Nanobody variants against the iron-sulfur cluster-binding subunit of menaquinone reductase

The surface covered by the nanobody lay on the iron-sulfur cluster-binding subunit of a bacterial menaquinone reductase. It centred on a helix rich in alanine and valine, bordered by loops and other helical segments that offered polar side chains, prolines and exposed backbone groups. All structures and outcomes described here were computed, and none came from a measurement.

Target sequence: MVRWAMAIDLEKCSGCQACVVACAAENNVPLGSPQEATMGRLIRWLQMLPRIEGEYPHVRAEVIPMMCFQCERPPCTYVCPVAATYKNPQGIVAQIYWRCIGCRYCVNACPFTLKWFNWFQPRWPATMAEATNPDVSLRDKGVTEKCTFCHHRLQQAKDRTRAEGRPLRPEDYRPACVEACPQGALVFGDLDDPESPVARLARSPRAFRFLEELGTQPKVYFLAATPEA

Starting nanobody, 121 residues: EVQLVESGGGLVQPGGSLTLSCAASGFTSSYYVGAWYRQAPGKKRELVAGIASNGHPYYADSVKGRFTISRDNAKNSVYLQMNSLRAEDTAVYYCAALIYDEELGGYQLYWGQGTLVTVSS

The two are predicted to dock like this:
Amino acid sequence: MVRWAMAIDLEKCSGCQACVVACAAENNVPLGSPQEATMGRLIRWLQMLPRIEGEYPHVRAEVIPMMCFQCERPPCTYVCPVAATYKNPQGIVAQIYWRCIGCRYCVNACPFTLKWFNWFQPRWPATMAEATNPDVSLRDKGVTEKCTFCHHRLQQAKDRTRAEGRPLRPEDYRPACVEACPQGALVFGDLDDPESPVARLARSPRAFRFLEELGTQPKVYFLAATPEA
Amino acid sequence: EVQLVESGGGLVQPGGSLTLSCAASGFTSSYYVGAWYRQAPGKKRELVAGIASNGHPYYADSVKGRFTISRDNAKNSVYLQMNSLRAEDTAVYYCAALIYDEELGGYQLYWGQGTLVTVSS
């Protein structure tokens, strides 16, 4: 059984945001409004979080790509009263939108604040109504959503490889953000295969995970950037 | 209001060339990511090319070597030079841009209305 994980090399990441575009296009992330922005309610499945270090005037700024970490022990799943948020056998924390009752327990339980709630009716540009990705369900007001490692692409890879009469391989399934990164900073694959690039990166001395002490066991690893010499 | 307007589509013979333009207006930031997607009849929308905020281009494998994306920050415009066109390049081409909106305090992805490219003999 493949155990899907991601490694993000912050030394290679340029902050260019190609991954943000790809994620939003692939997953039908809705258009925000000024009202949502002033309330801090914009939905951002994948975002670049700024990190500002130093003291004025010697300030250094960098950006870190952030998406759901697909935890092994996901608090969001444990608190969902209707199993709308669940973890599949391959370790992906997925969503069944029609089961969601809008209680937001999962949003409050995520220590990384990487789960989102539709406070308002989501909108897509009128020019894109026919061009939204049909493989990803649109969400409605009152429903939570988040990154799923593009779970719909996993299902497509399973269907394709079954039709071809061959086993699923790691290269058959890539999230949109991984495909879009021009620097190769985002690496995706089987964490249980010690020869996989993601597994080797996860064992790097540079590797870390946010808030490891909380015991959620995130499956997104970050490789720290080398400090300036 | 942010608007993306595509232009440059049309009918062209196989092996021909076209240049698509995407002009962006209605925002105050020049820092953005541009991309081109296309959708052929009966198929889902697919990435063609993108240009990151730092100017680095990226391409789908099907167009690499034939298409070139570029940007003009002074005009807030993104261009797609399409060479060696093939029948399978026939599609509606959509411009997309990830734009920082100061009023929103964040980035949003915007789409144009599309421009048709037909490659036929």
């Amino acid at each position: 059984m493949v155990r899907w994980a991601m490694a993000i090399d912050l030394e290679k990441c340029s902050g260019c945001q190609a991954c943000v575009v790809a994620c939003a296009a692939e997953n039908n992330v809705p258009l925000g409004s000024p009202q949502e922005a002033t309330m801090g309610r914009l939905i951002r499945w994948l975002q670049m979080l700024p990190r500002i270090e130093g003291e004025y005037p010697h300030v250094r700024a960098e950006v870190i790509p952030m998406m759901c970490f697909q935890c092994e022990r996901p608090p969001c799943t444990y608190v969902c009263p209707v199993a709308a948020t669940y973890k599949n056998p391959q370790g992906i924390v997925a969503q069944i939108y029609w089961r969601c009752i809008g209680c937001r327990y999962c949003v409050n339980a995520c220590p990384f604040t990487l789960k989102w709630f539709n406070w308002f009716q989501p909108r897509w540009p009128a020019t894109m109504a026919e061009a939204t990705n049909p493989d990803v369900s649109l969400r409605d007001k009152g429903v939570t959503e988040k990154c799923t490692f593009c779970h719909h692409r996993l299902q497509q890879a399973k269907d394709r490889t079954r039709a071809e009469g061959r086993p699923l391989r790691p290269e058959d399934y890539r999230p949109a953000c991984v495909e879009a990164c021009p620097q190769g900073a985002l690496v995706f694959g089987d964490l249980d295969d010690p020869e996989s690039p993601v597994a080797r990166l996860a064992r790097s001395p540079r590797a870390f995970r946010f808030l490891e002490e909380l015991g959620t066991q995130p499956k997104v690893y970050f490789l720290a950037a080398t400090p300036e010499a | 209001e942010v608007q993306l307007v595509e232009s440059g589509g049309g009918l062209v013979q196989p092996g021909g060339s076209l240049t698509l333009s995407c002009a962006a207006s209605g925002f105050t930031s020049s820092y953005y990511v541009g991309a081109w997607y296309r959708q052929a009849p009966g198929k889902k929308r697919e990435l063609v090319a993108g240009i990151a905020s730092n100017g680095h281009p990226y391409y789908a494998d099907s167009v690499k070597g034939r298409f070139t994306i570029s940007r003009d920050n002074a005009k807030n415009s993104v261009y797609l030079q399409m060479n060696s066109l093939r029948a399978e390049d026939t599609a509606v081409y959509y411009c997309a841009a990830l734009i920082y909106d100061e009023e929103l305090g964040g980035y949003q992805l915007y789409w144009g209305q599309g421009t048709l490219v037909t490659v036929s003999s």

Residues were numbered sequentially along each chain, without an antibody numbering scheme. In the starting model, all three binding loops of the nanobody (CDR1, CDR2 and CDR3) met the target, as did part of its framework. A script chose the replacements, and each round was built on the best design so far.

In round 1, making L98Y in the binder sent predicted binding sharply down. L98, in CDR3, had rested against target Q17, V20 and V21, whereas the tyrosine variant could not be placed reliably on the target. The larger, rigid ring was probably a poor match for a nonpolar patch that leucine already fitted.

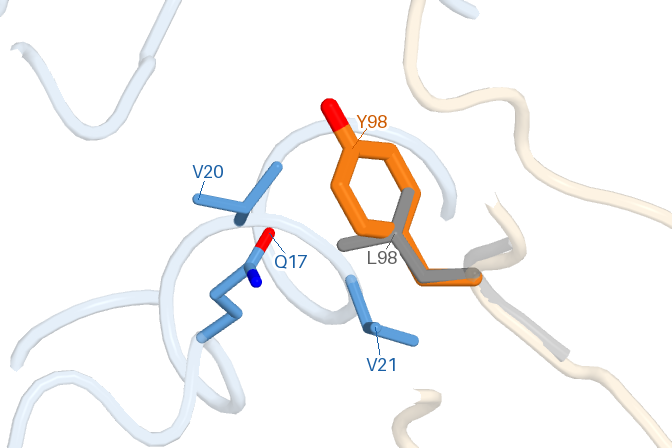
L98Y beside target Q17, V20 and V21, with the old side chain in gray, the new one in orange and target residues in blue. Only one of the repeated predictions is pictured each time, with dashes for its possible hydrogen bonds; a bond that most other predictions lack is treated as absent in the text.

Round 2 tested Q108H, which amounted to a large predicted setback. Binder Q108, also in CDR3, had lain against target L31 and formed a hydrogen bond to the backbone of G32. With histidine, no dependable binding arrangement emerged. Histidine can form hydrogen bonds, but its ring may have lacked the reach and flexibility needed for this one.

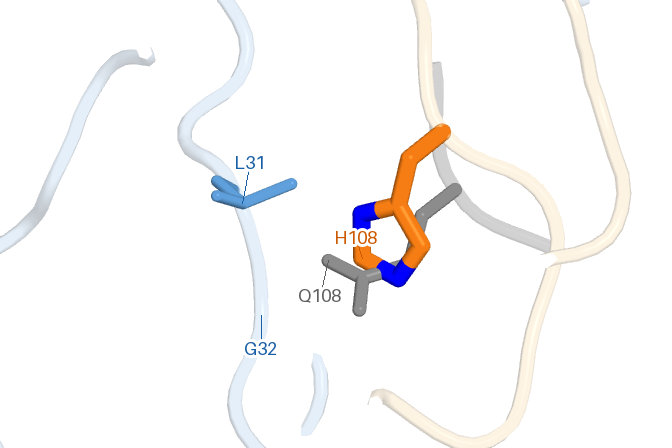
Q108H beside target L31 and G32.

Relative to the best design so far, still the starting one, Q108I in round 3 was predicted to bind far worse. The modelled complex was too uncertain to assign new contacts. An isoleucine side chain cannot form a hydrogen bond to target G32, which suggested that nonpolar bulk near L31 was no substitute for the glutamine amide.

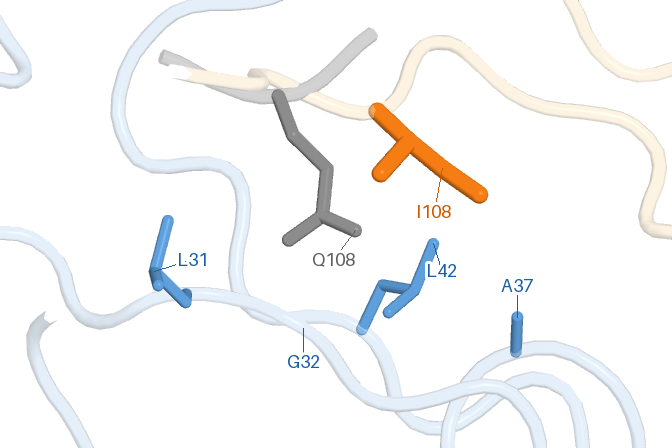
Q108I with target L31, G32, A37 and L42.

When Q108V/L109I was made in round 4, predicted binding fell steeply. The pair removed the amide that bonded to target G32 and reshaped binder L109, which had covered V21, A24 and A25 on the central helix. Both new residues branch close to the backbone and might have strained CDR3, but the variant had no reliable placement and the two effects could not be separated.

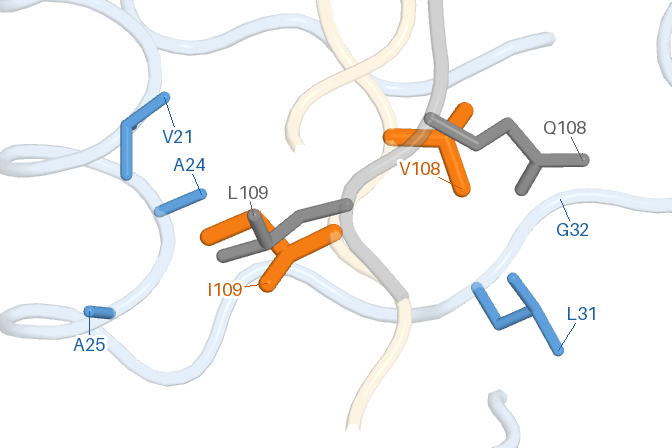
Q108V/L109I, laid onto the earlier design's pose, with target V21, A24, A25, L31 and G32.

The result for Y58F/E103R in round 5 was a large predicted improvement. In CDR2, F58 kept the contacts that tyrosine had made with target A18 and P182. In CDR3, E103 had only grazed target A37, and R103 only grazed P34 and A37, while binder R45 lost its hydrogen bond to the backbone of target A25. These contacts did not explain the gain. Shedding a hydroxyl beside nonpolar residues or reversing the charge could have helped, but neither was tested alone. Both replacements were carried forward.

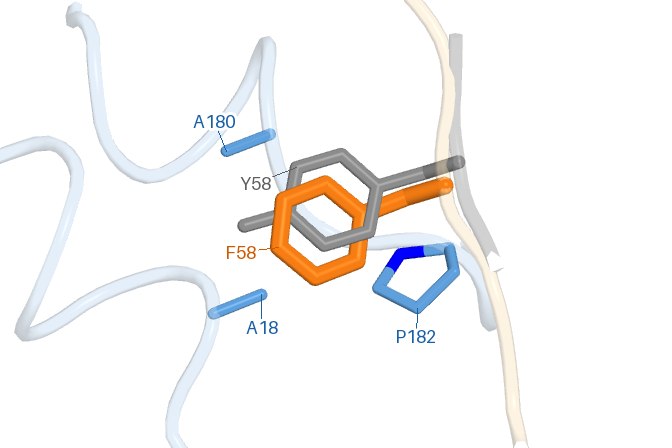
Y58F with target A18, A180 and P182.

Compared with this new best design, L98A/G106H in round 6 was expected to bind far worse. Alanine removed most of the side chain that had met target Q17, V20 and V21, and histidine replaced a flexible CDR3 glycine that had only brushed target R44. No trustworthy complex was obtained. Lost packing, a stiffer loop or both could have been responsible.

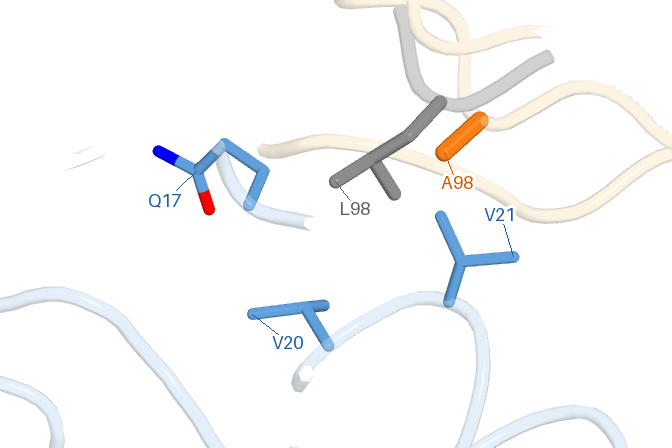
L98A with target Q17, V20 and V21.

Making R103H in round 7 lowered predicted binding. H103 settled against target P34, which arginine had touched only lightly, and binder L104 gained a contact with target L42. The added packing did not account for the decline, which may instead have reflected the loss of arginine's positive charge or length. R103 was retained.

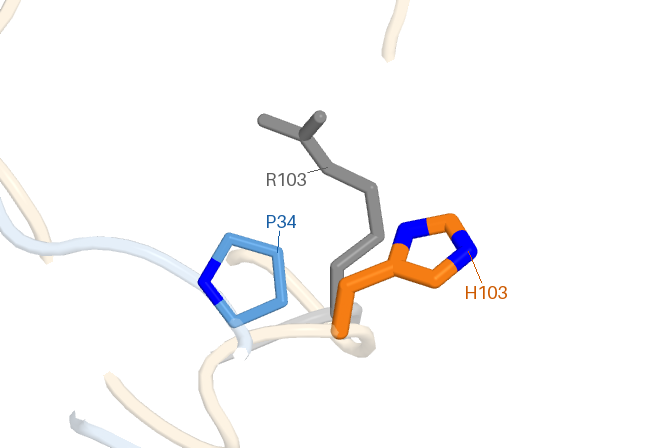
R103H beside target P34.

Round 8, L98S, was a large setback in the predictions. Leucine's contacts with target Q17, V20 and V21 gave way to a complex that could not be modelled with confidence. Serine is small and polar, and presumably offered little cover for the two valines.

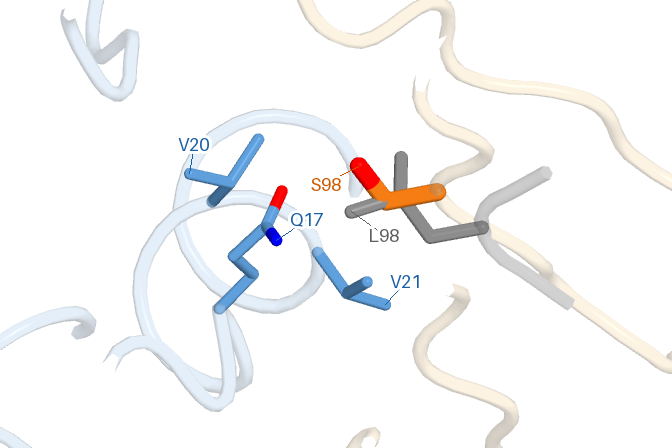
L98S with target Q17, V20 and V21.

Against the best design so far, V33L/Y107R in round 9 was predicted to bind much more weakly. Binder V33, in CDR1, had touched target V21, while Y107, in CDR3, had both leaned on target Q17 and hydrogen-bonded to it. The variant's position on the target was uncertain. Leucine may have crowded the helix, or arginine may have been a poor substitute for the ring, but the round did not distinguish these possibilities.

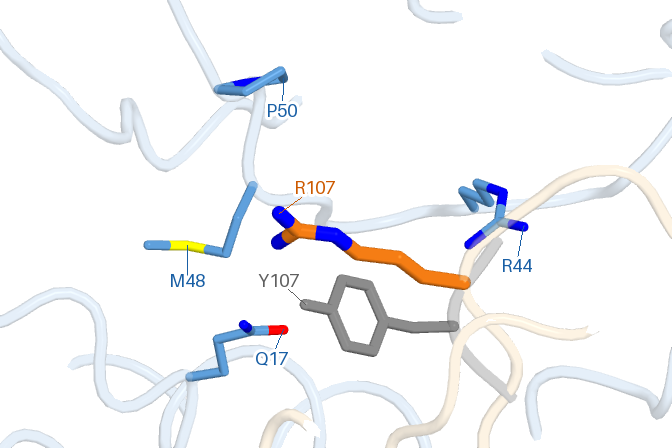
Y107R with target Q17, R44, M48 and P50.

With L104Y/Q108W in round 10, computed binding dropped sharply. Binder L104 had lain along target G32, S33, P34 and A37, next to the place where Q108 held L31 and the G32 backbone. No reliable arrangement was found for the variant. Two large aromatic groups may have been too bulky here, although losing Q108 had already proved costly on its own.

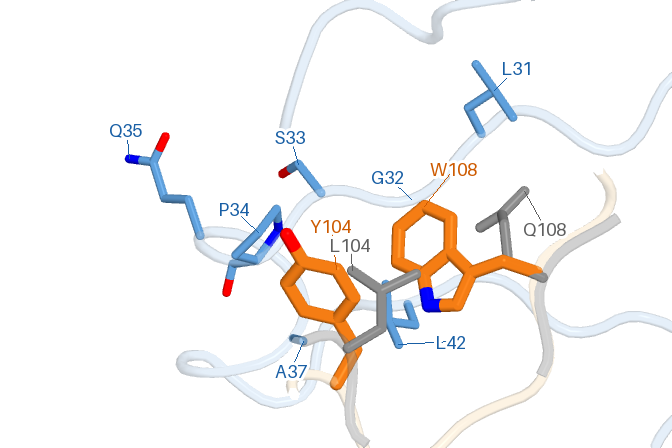
L104Y/Q108W, laid onto the earlier design's pose, with target L31, G32, S33, P34, Q35, A37 and L42.

In round 11, the outcome for L98A alone was a large predicted setback. Without the leucine against target Q17, V20 and V21, the binder again had no dependable placement. This replacement was therefore enough to cause a loss like that in round 6, probably because a methyl group could not fill the space. The effect of G106H remained unknown.

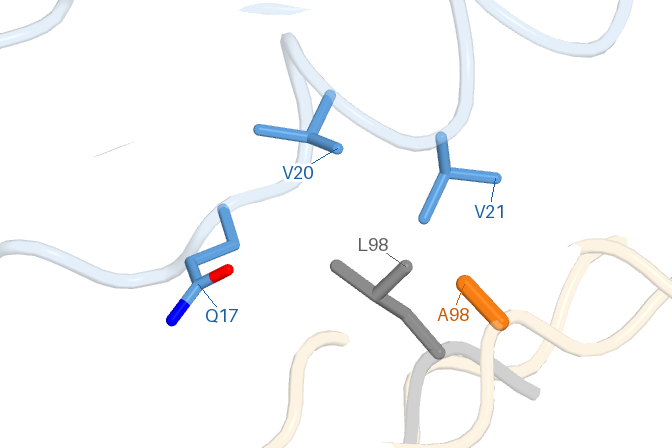
L98A beside target Q17, V20 and V21.

Relative to the best design so far, H56Q in round 12 was predicted to bind better. Binder H56, in CDR2, had scarcely reached target Q183, whereas Q56 formed a hydrogen bond to it and rested against P182. Binder R45 also recovered its bond to the backbone of target A25. A flexible amide appeared to suit this loop surface better than the ring had, and H56Q was kept alongside Y58F/E103R.

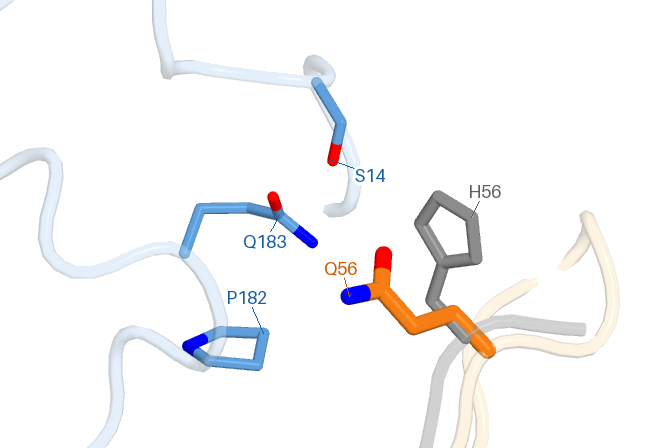
H56Q with target S14, P182 and Q183.

When Q56N/Y107N was introduced in round 13, predicted binding went down. N56, one methylene shorter than glutamine, lost the contact with target P182 and the hydrogen bond to Q183. N107 formed a hydrogen bond to target Q17 in place of the tyrosine's packing against it. The new bond apparently did not make up for what was lost, though neither replacement could be blamed individually.

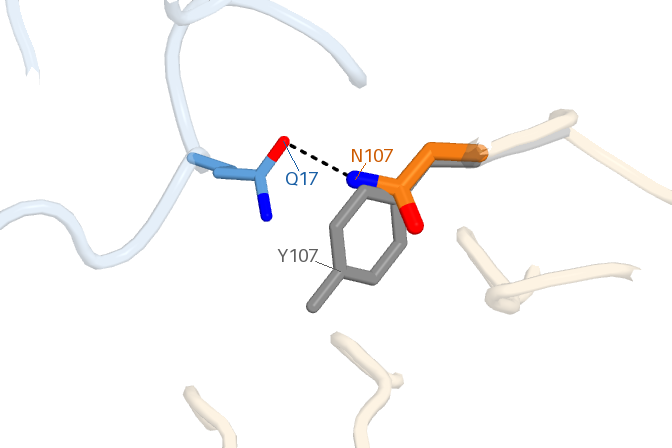
Y107N beside target Q17.

Round 14 tested R103V, and the prediction was a large setback. Arginine by now lay against target P34, and valine did the same, while binder L47 gained a contact with target A180. The contacts thus gave no reason for the loss. Taken with R103H, the result suggested that a long, positively charged side chain was preferred here, although no salt bridge was seen for it.

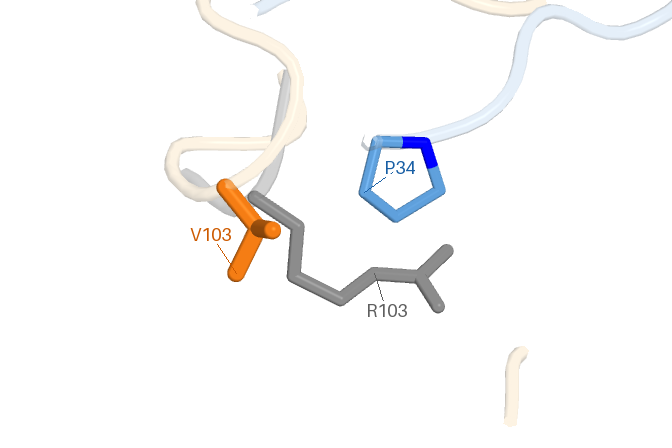
R103V beside target P34.

Compared with the best design so far, L98Q in round 15 was expected to bind far worse. Q98 still touched target V21 and formed a hydrogen bond to Q17, but it lost leucine's packing against Q17 and V20. Binder R103 also lost its contact with target P34. A polar amide was probably a poor exchange for nonpolar coverage of the helix, even with a bonding partner available.

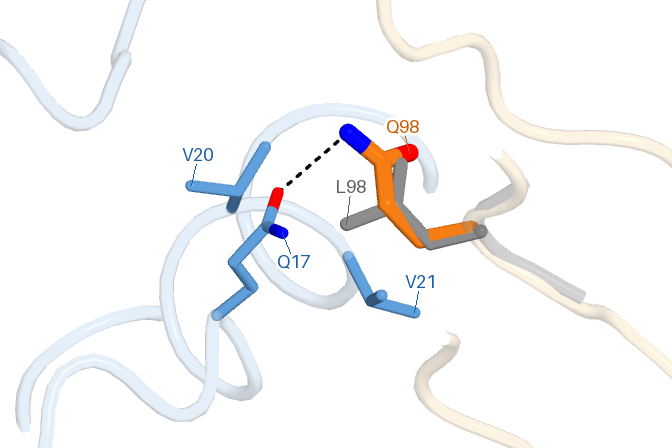
L98Q with target Q17, V20 and V21.

Making V33T in round 16 raised predicted binding. Binder V33 had touched target Q17 and V21. T33 gave up the former contact, kept the latter and added a hydrogen bond to the backbone of C16, while binder Q56 gained one to target S14. Threonine has nearly the shape of valine, so it plausibly supplied a hydroxyl to the nearby backbone without needing extra room. The replacement was kept.

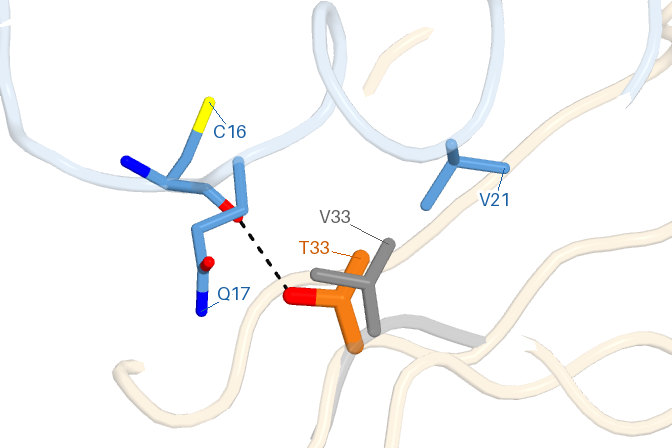
V33T with target C16, Q17 and V21.

The best design overall carried V33T/H56Q/Y58F/E103R. It was predicted to bind far better than the starting nanobody, and its interface was modelled with confidence.

Final sequence: EVQLVESGGGLVQPGGSLTLSCAASGFTSSYYTGAWYRQAPGKKRELVAGIASNGQPFYADSVKGRFTISRDNAKNSVYLQMNSLRAEDTAVYYCAALIYDERLGGYQLYWGQGTLVTVSS

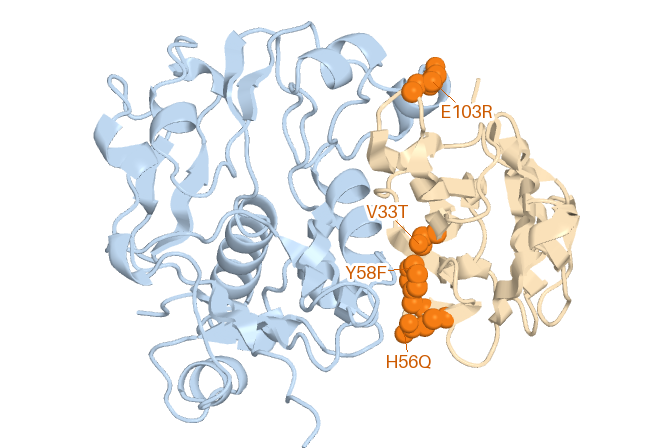
The whole final complex, with the target in pale blue, the binder in pale orange and the side chains that differ from the start as orange spheres.

Taken together, the predictions favored close nonpolar coverage of the target's central helix. Binder L98 was the clearest case, since tyrosine, alanine, serine and glutamine all fared far worse. Binder Y37, L109 and W111 extended this cover, and framework K44 and R45 added salt bridges and backbone hydrogen bonds, respectively, although none of these five was varied alone. On the adjoining target loop, the predictions favored binder Q108, whose amide reached the G32 backbone, with L104 packed nearby.

Around this core, the favored binder residues were a small hydroxyl-bearing threonine at 33 and a flexible glutamine at 56, whose partner in the final model was target S14. Arginine was preferred to histidine or valine at 103. Phenylalanine at 58 suited target A18 and P182, and tyrosine at 107 lay against Q17, but their separate contributions were not established. The predictions argued against changing the size or polarity of L98, exchanging Q108 for a ring or a branched nonpolar group, or giving up R103. They favored added hydrogen bonds where the nonpolar packing against target V20 and V21 was preserved.